The starting design is a nanobody (VHH) against the quinol monooxygenase YgiN from Hyphomicrobiales.

Target: MSYIVVARWVAKKEHQGDIERILQEFVPQCLTEPGCRSFVAHQSVERPQEFLLYEHYGEEKDFTDHQATSHFKELVLQRAVPLLESRERVPYRILA

Starting design: EVQLVESGGGLVQAGGSLRLSCVASGIFSENDYNAWYRQPPGNERDWVATIDKDNISYADSVKGRFTVSRDNAKNTLYLQMNSLEPEDTATYYCWDGKDLIWGQGTLVTVSS

This is the structural model for those sequences.
């Protein structure tokens, strides 16, 4: 039932701070989505350009709805993506 | 893993048109979005357009002039660019909405 997404973002070195700010703005808006149960952005202590996003949705459709939101399009697609070296995401299911 | 190849760029006069193609080597997900970005010379990449499930969004600077479309049977994303302006000069990149790994792109040069 639950749909977990783990995303890894790597910011360009000169834009690490911009990505921090974007995520601080983005996470609260994700948490307003009816289908978003949890959304936590982490920054690597050792490699500050690297970010890990743990996202918990009620079901897969809720993740699809998340990607259709205005805050995803504005903050992720329009603002963050140009400042990233890479972005990967992998779905998981809860085992325990 | 999906590999994407952009093509269709070239030199065109202002007011002209070009059609860019992006061919996927893997499976486009019907539920994912696809996007076009561009990088003008000496500048950061800019978002151009997004298509998801028949919803389409454009950057204000291209709205009314550019049209994105997708042919799922051919795993191909298109960008029709009309009424081109010198400010549209850039390397254009596509993305299938999953992993972001920038390739070579396709260069569009619009001469005045």

Residues are numbered sequentially along each chain, not by an antibody scheme. All structures and outcomes are computed, and only experiments could confirm them.

The binder's Y33, Y37, T50, W95, L100 and W102 cover a hydrophobic target patch formed by F72, L77, V81 and P82, while the CDR3 backbone hydrogen-bonds to the target's strand residues R87 and R89. Binder D32, E44 and D52 form salt bridges with target R89, K12 and K73, respectively. Each design is built on and compared with the best so far, called the template.

## Design 1: S57D/L100S

S57 in CDR2 only grazes target K73, while L100 in CDR3 rests on target V81 and R87 and shares a backbone hydrogen bond with the latter. The design outperforms the start in silico and becomes the template. The pose shifts, D57 forms a salt bridge with K73, and S100 keeps only its packing against R87. The new charge pair may help, but its effect cannot be separated from the other swap or the shift.

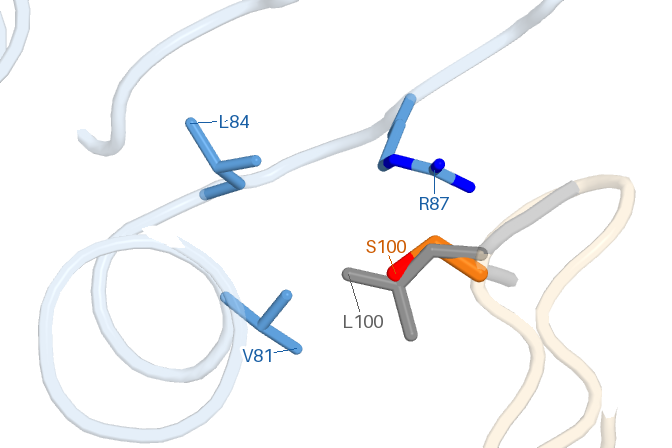
L100S beside target V81, L84 and R87, with the old side chain gray, the new one orange and target residues blue. Throughout, dashed lines are the polar contacts of just the one model drawn; the text follows the consensus of the predictions, so the two can differ.

## Design 2: Y33T/D54L

Y33 in CDR1 lies against target Q67, F72 and L77, and D54 in CDR2 against target T64. In silico, the pair underperforms the template by a wide margin. L54 still meets T64, but T33 only brushes target Q67 and R89. Losing the ring's hydrophobic coverage is a likely cost, though neither swap is isolated.

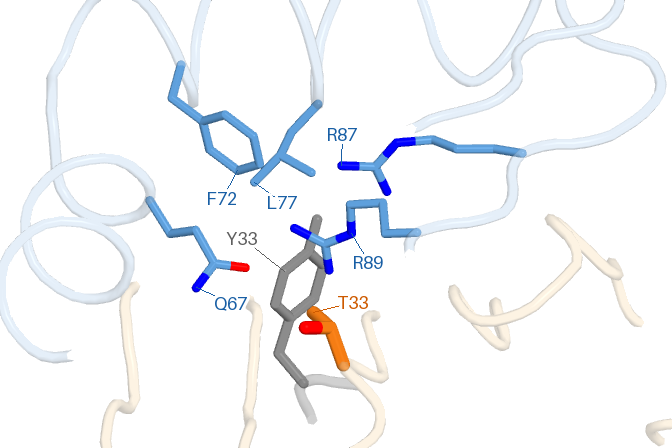
Y33T with target Q67, F72, L77, R87 and R89.

## Design 3: W95K

W95 in CDR3 covers target L77 and V81. Lysine here underperforms severely in silico. The complex cannot be placed reliably, so there are no new contacts to read. A charged, flexible side chain is probably a poor substitute for a broad ring over nonpolar residues.

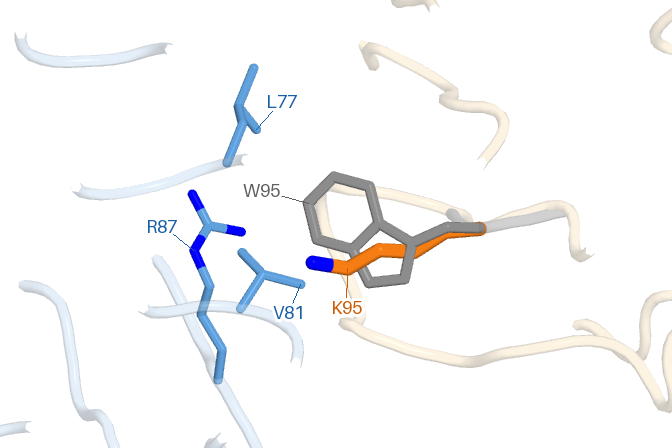
W95K laid onto the template's pose, near target L77, V81 and R87.

## Design 4: D52F

In the template's shifted pose, D52 in CDR2 has no consistent target partner. Phenylalanine outperforms it in silico and is carried forward. F52 settles against T64 on a target helix, and several framework contacts rearrange. The gain plausibly comes from replacing an unpaired charge with a ring that reaches the helix.

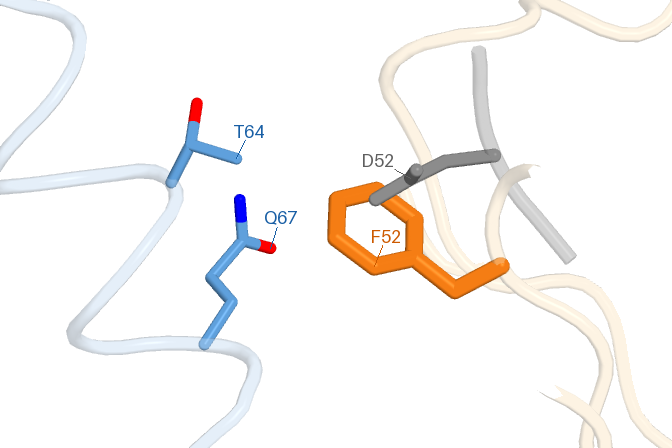
D52F beside target T64 and Q67.

## Design 5: N31R/K53F

N31 in CDR1 makes marginal contact with target Q67, as K53 in CDR2 does with target T64. This design outperforms the template in silico and replaces it. F53 now leans on T64, while R31 stays at the fringe of Q67. The contacts suggest that added aromatic packing helps, although R31 may also contribute.

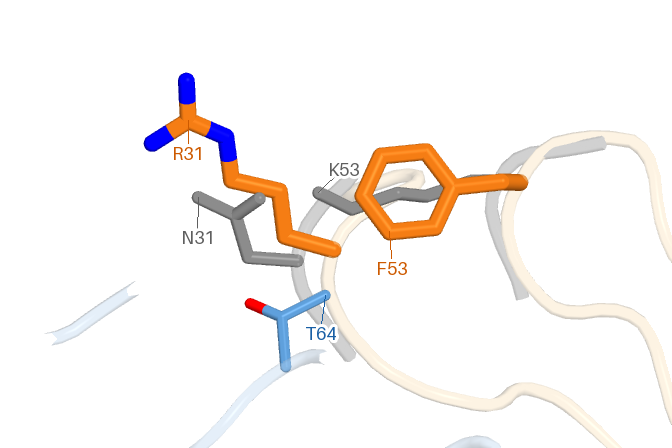
N31R/K53F with target T64.

## Design 6: T50V/G97Y/S100T

T50 in CDR2 skims target L77. In CDR3, the G97 backbone hydrogen-bonds to target R87 and R89, and S100 sits against R87. Together the swaps underperform heavily in silico. V50 gains contact with L77 and Y97 spreads over target Q67, F72 and both arginines, but the backbone bond to R89 disappears and T100 hardly reaches R87. The extra packing may come at the expense of the fit along the strand.

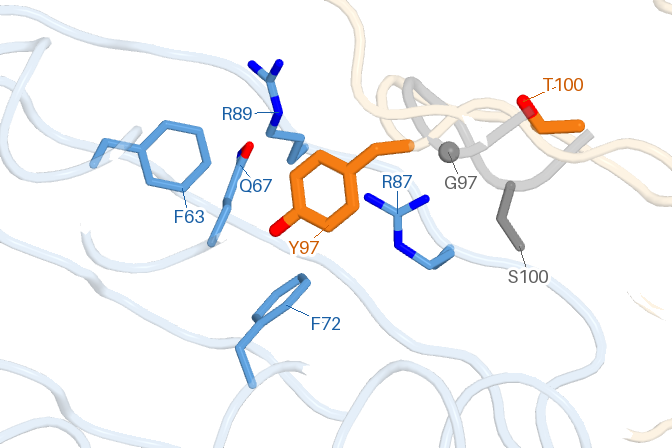
G97Y/S100T among target F63, Q67, F72, R87 and R89.

## Design 7: N55D/G97F/D99I

N55 in CDR2 is just within reach of target K73. G97 bonds through its backbone to target R87 and R89, and D99 lightly touches that same strand. The result underperforms the template in silico. D55 gains a salt bridge with K73 and F97 meets target F72, V76, L77 and R87, while I99 stays peripheral. Position 97 again loses its R89 bond, and binder W95 leaves L77, which may outweigh the gains.

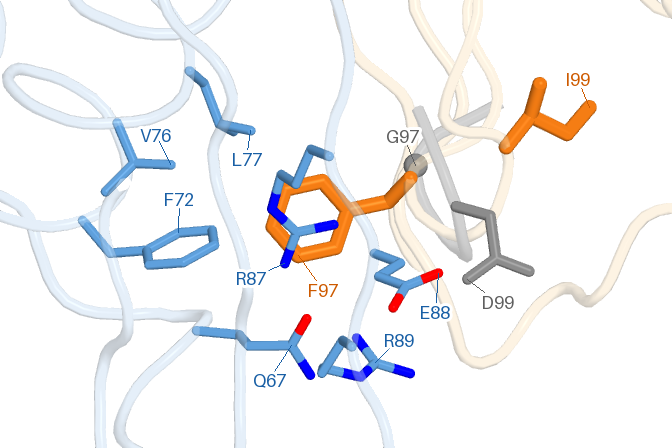
G97F/D99I with target F72, V76, L77, R87 and R89.

## Design 8: N55K/K98E

N55 grazes target K73, and K98 in CDR3 makes a backbone hydrogen bond to target R89. In silico, this combination greatly underperforms. E98 forms a salt bridge with R89 as binder D32 loses its own. K55 bonds to the backbone of target A68 but brings positive charge close to K73. That repulsion is a plausible cost, though the swaps are not separated.

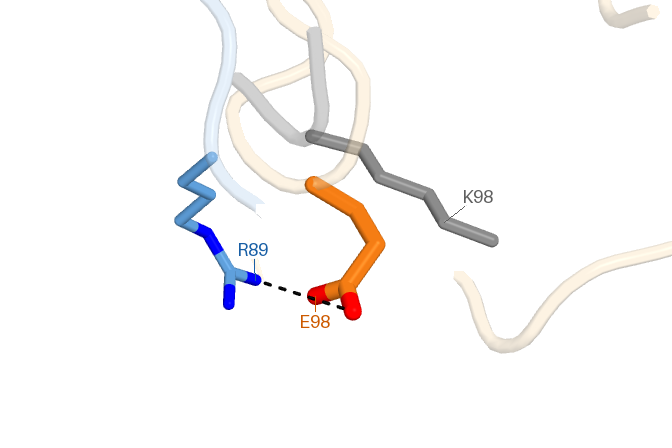
K98E beside target R89.

## Design 9: N55L/S100T

N55 sits at the edge of target K73, and S100 rests on target R87. The design underperforms markedly in silico. L55 finds no lasting partner, whereas T100 keeps the R87 contact and adds a backbone hydrogen bond. Binder R45 also approaches the like-charged target K12, but the contacts do not clearly explain so large a drop.

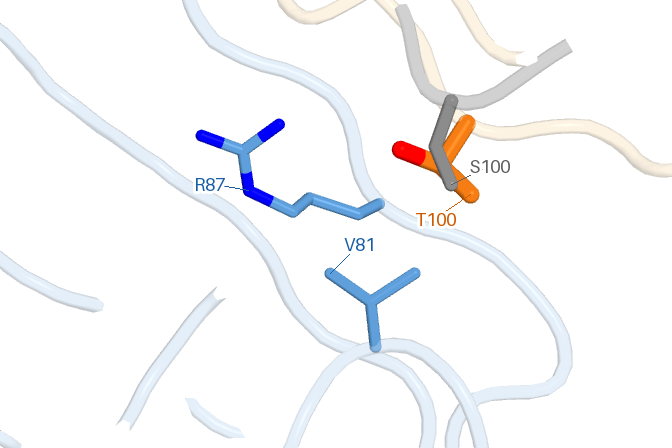
S100T with target V81 and R87.

## Design 10: D32P/F52W

D32 in CDR1 forms a salt bridge with target R89, and F52 lies across target T64, Q67 and A68. With both swapped, the design underperforms drastically in silico. No dependable binding arrangement emerges. Proline may distort CDR1 as well as removing its charge, or tryptophan may be too bulky for the helix surface.

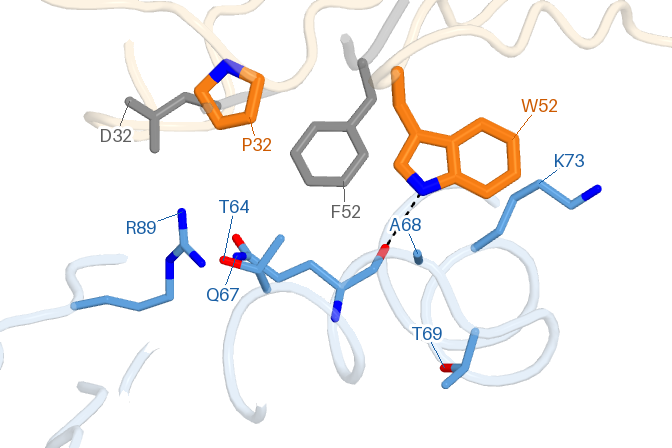
D32P/F52W with target T64, Q67, A68 and R89.

## Design 11: F52T/F53L

F52 covers target T64, Q67 and A68, with F53 alongside on T64. Replacing both rings yields a design that underperforms sharply in silico. Neither T52 nor L53 holds a steady contact, and binder G97 loses its bond to target R89. The smaller side chains seem unable to reach the helix.

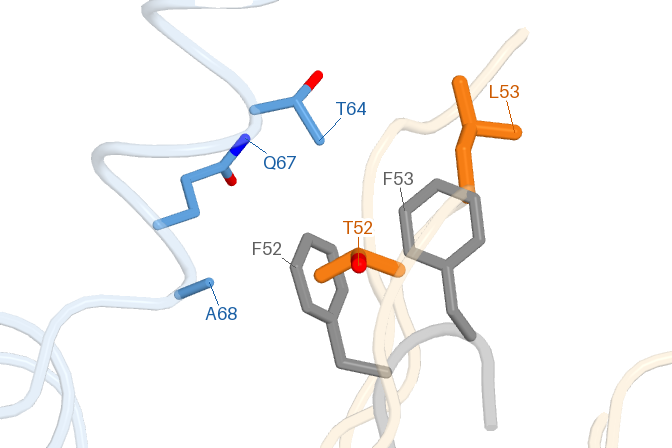
F52T/F53L beside target T64, Q67 and A68.

## Design 12: F52V/F53L

The same rings, clustered around target T64, now both become aliphatic. This version also underperforms by a large margin in silico. V52 has no stable partner and L53 only skims T64. Hydrophobicity alone appears insufficient, and the size or flat face of at least one ring probably matters.

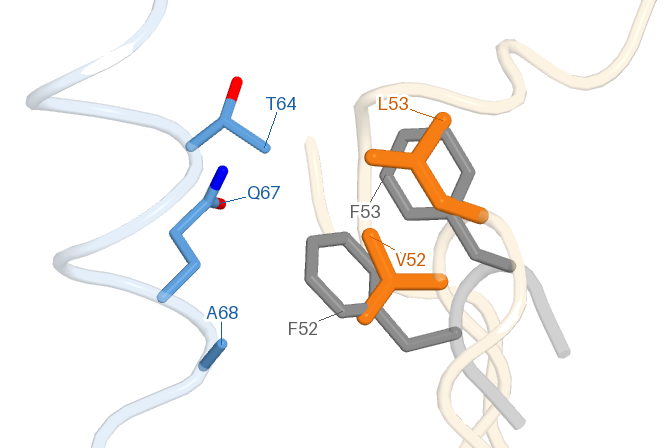
F52V/F53L beside target T64, Q67 and A68.

## Design 13: Y33L

Y33 contacts target Q67, F72 and L77 and hydrogen-bonds to the Q67 backbone. Leucine underperforms tyrosine in silico. L33 retains only F72, and target R89 loses its links to binder D32 and G97. In this template, tyrosine's reach and hydroxyl likely help seat the surrounding loops.

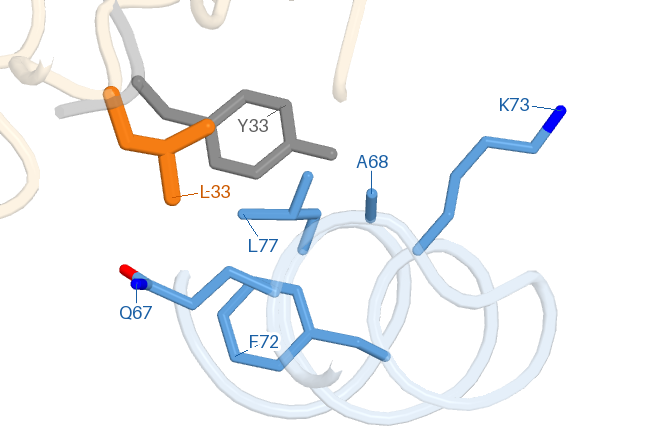
Y33L among target Q67, A68, F72, K73 and L77.

## Design 14: G97V

G97, whose backbone engages target R87 and R89, is swapped alone. In silico, valine underperforms it substantially. V97 keeps the R87 bond, loses the R89 bond and adds no packing. A branched nonpolar group may disturb the loop while offering the arginines nothing.

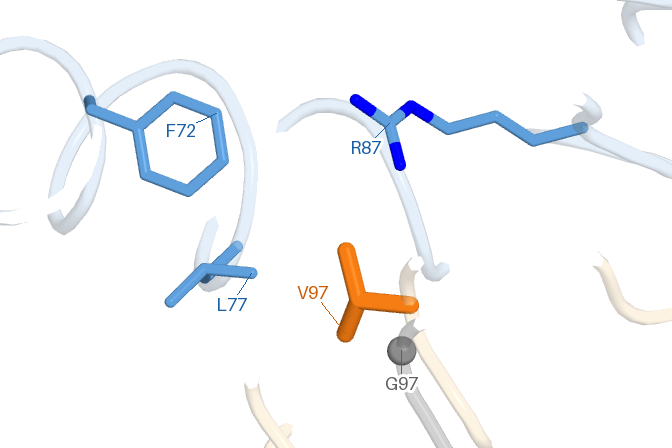
G97V near target F72, L77 and R87.

## Design 15: G97L

The same glycine, bonded to target R87 and R89, takes a longer side chain. The design strongly underperforms the template in silico. L97 reaches target F72, but R89 loses both that backbone bond and its salt bridge with binder D32. Nonpolar contact here apparently cannot repay the disruption around R89.

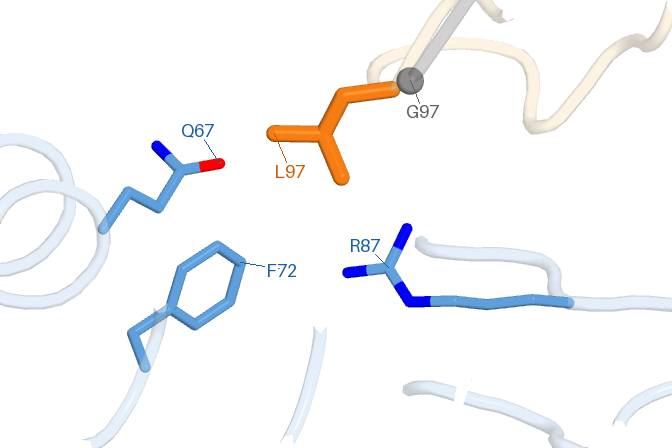
G97L near target Q67, F72 and R87.

## Design 16: R31L

R31 in CDR1 has only a glancing contact with target Q67. The swap underperforms steeply in silico. L31 makes no consistent contact, binder D32 loses target R89, and binder Y33 loses Q67. Arginine may therefore act indirectly, supporting a CDR1 shape that positions its neighbors.

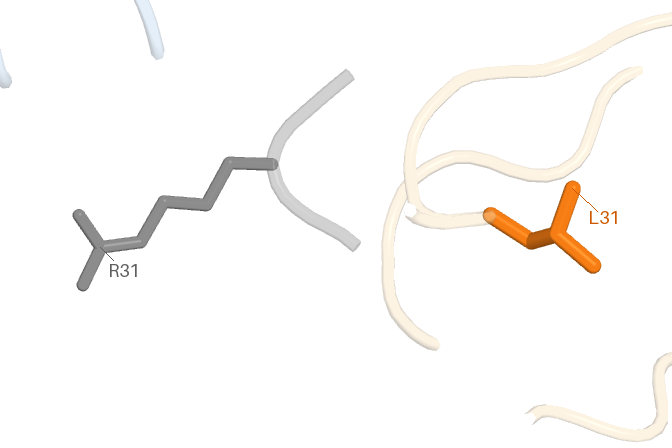
R31L with the template laid onto the new pose and no target residue close enough to draw.

## Design 17: Y33L/G97D/K98E

Y33 lies against target Q67, F72 and L77. The G97 backbone bonds to target R87 and R89, and the K98 backbone to R89. The combination outperforms the template in silico, and all three swaps are carried forward.

D97 preserves the backbone bonds and adds salt bridges to both arginines. E98 also pairs with R89, which binder D32 releases, while binder S100 gains hydrogen bonds to R87 and L33 meets F72 and L77. Matching the basic strand with an acidic loop is the likely benefit. Y33L underperforms alone, as does K98E alongside N55K, so context seems important, but G97D is never isolated and cannot take sole credit.

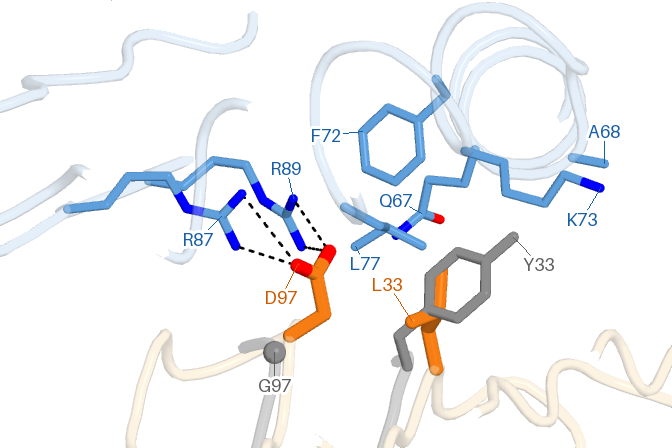
Y33L/G97D with target Q67, F72, L77, R87 and R89.

## Design 18: D97F/S100I

D97 forms salt bridges with target R87 and R89, and S100 hydrogen-bonds to R87. In silico, the nonpolar pair underperforms by a wide margin. F97 contacts target F63, F72 and the arginines, but the salt bridges and the backbone bond to R89 are gone. I100 lies against R87 and bonds to it only through the backbone. Added packing again seems a poor trade for polar contacts on this strand.

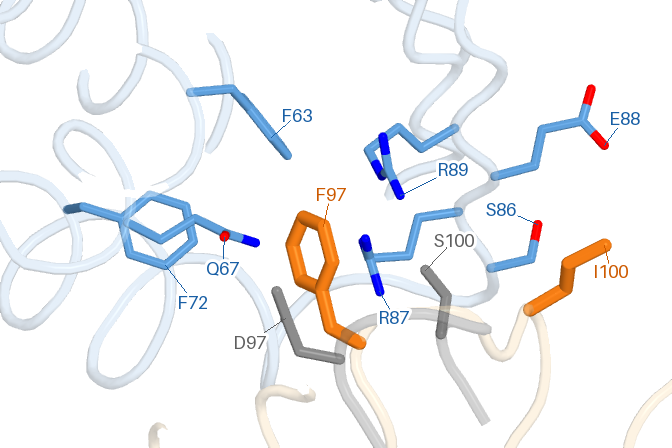
D97F/S100I among target F63, F72, R87 and R89.

## The final design

Design 17 is the best overall and far outperforms the start in silico, with a confidently predicted interface. It carries N31R/Y33L/D52F/K53F/S57D/G97D/K98E/L100S.

Final design: EVQLVESGGGLVQAGGSLRLSCVASGIFSERDLNAWYRQPPGNERDWVATIFFDNIDYADSVKGRFTVSRDNAKNTLYLQMNSLEPEDTATYYCWDDEDSIWGQGTLVTVSS

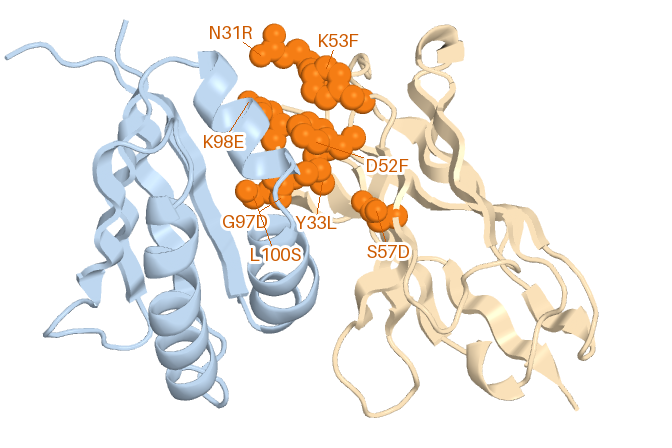
The whole final complex, with the target pale blue, the binder pale orange and side chains that differ from the start as orange spheres.

## What the target wants

The predictions favor a hydrophobic center flanked by matched charges. Binder L33, Y37, T50, W95 and W102 cover the target's F72, L77, V81 and P82, with tryptophan strongly preferred to lysine at 95. At binder position 33, tyrosine beats leucine in a direct comparison, although leucine is accommodated alongside the acidic CDR3. On the target helix bearing T64, Q67 and A68, the favored partners are phenylalanines at binder positions 52 and 53.

For the target's positive charges, the best modelled arrangement sets binder D97, E98 and a small polar S100 against R87 and R89, with binder D57 against K73 and E44 against K12. Binder R31 is preferred to leucine despite making little contact.

The predictions disfavor shrinking both CDR2 rings and placing nonpolar or aromatic side chains at binder position 97, which consistently costs its backbone bond to target R89. Designs that change N55, put threonine or isoleucine at 100, or carry D32P/F52W also underperform, though these swaps are seen only in combination.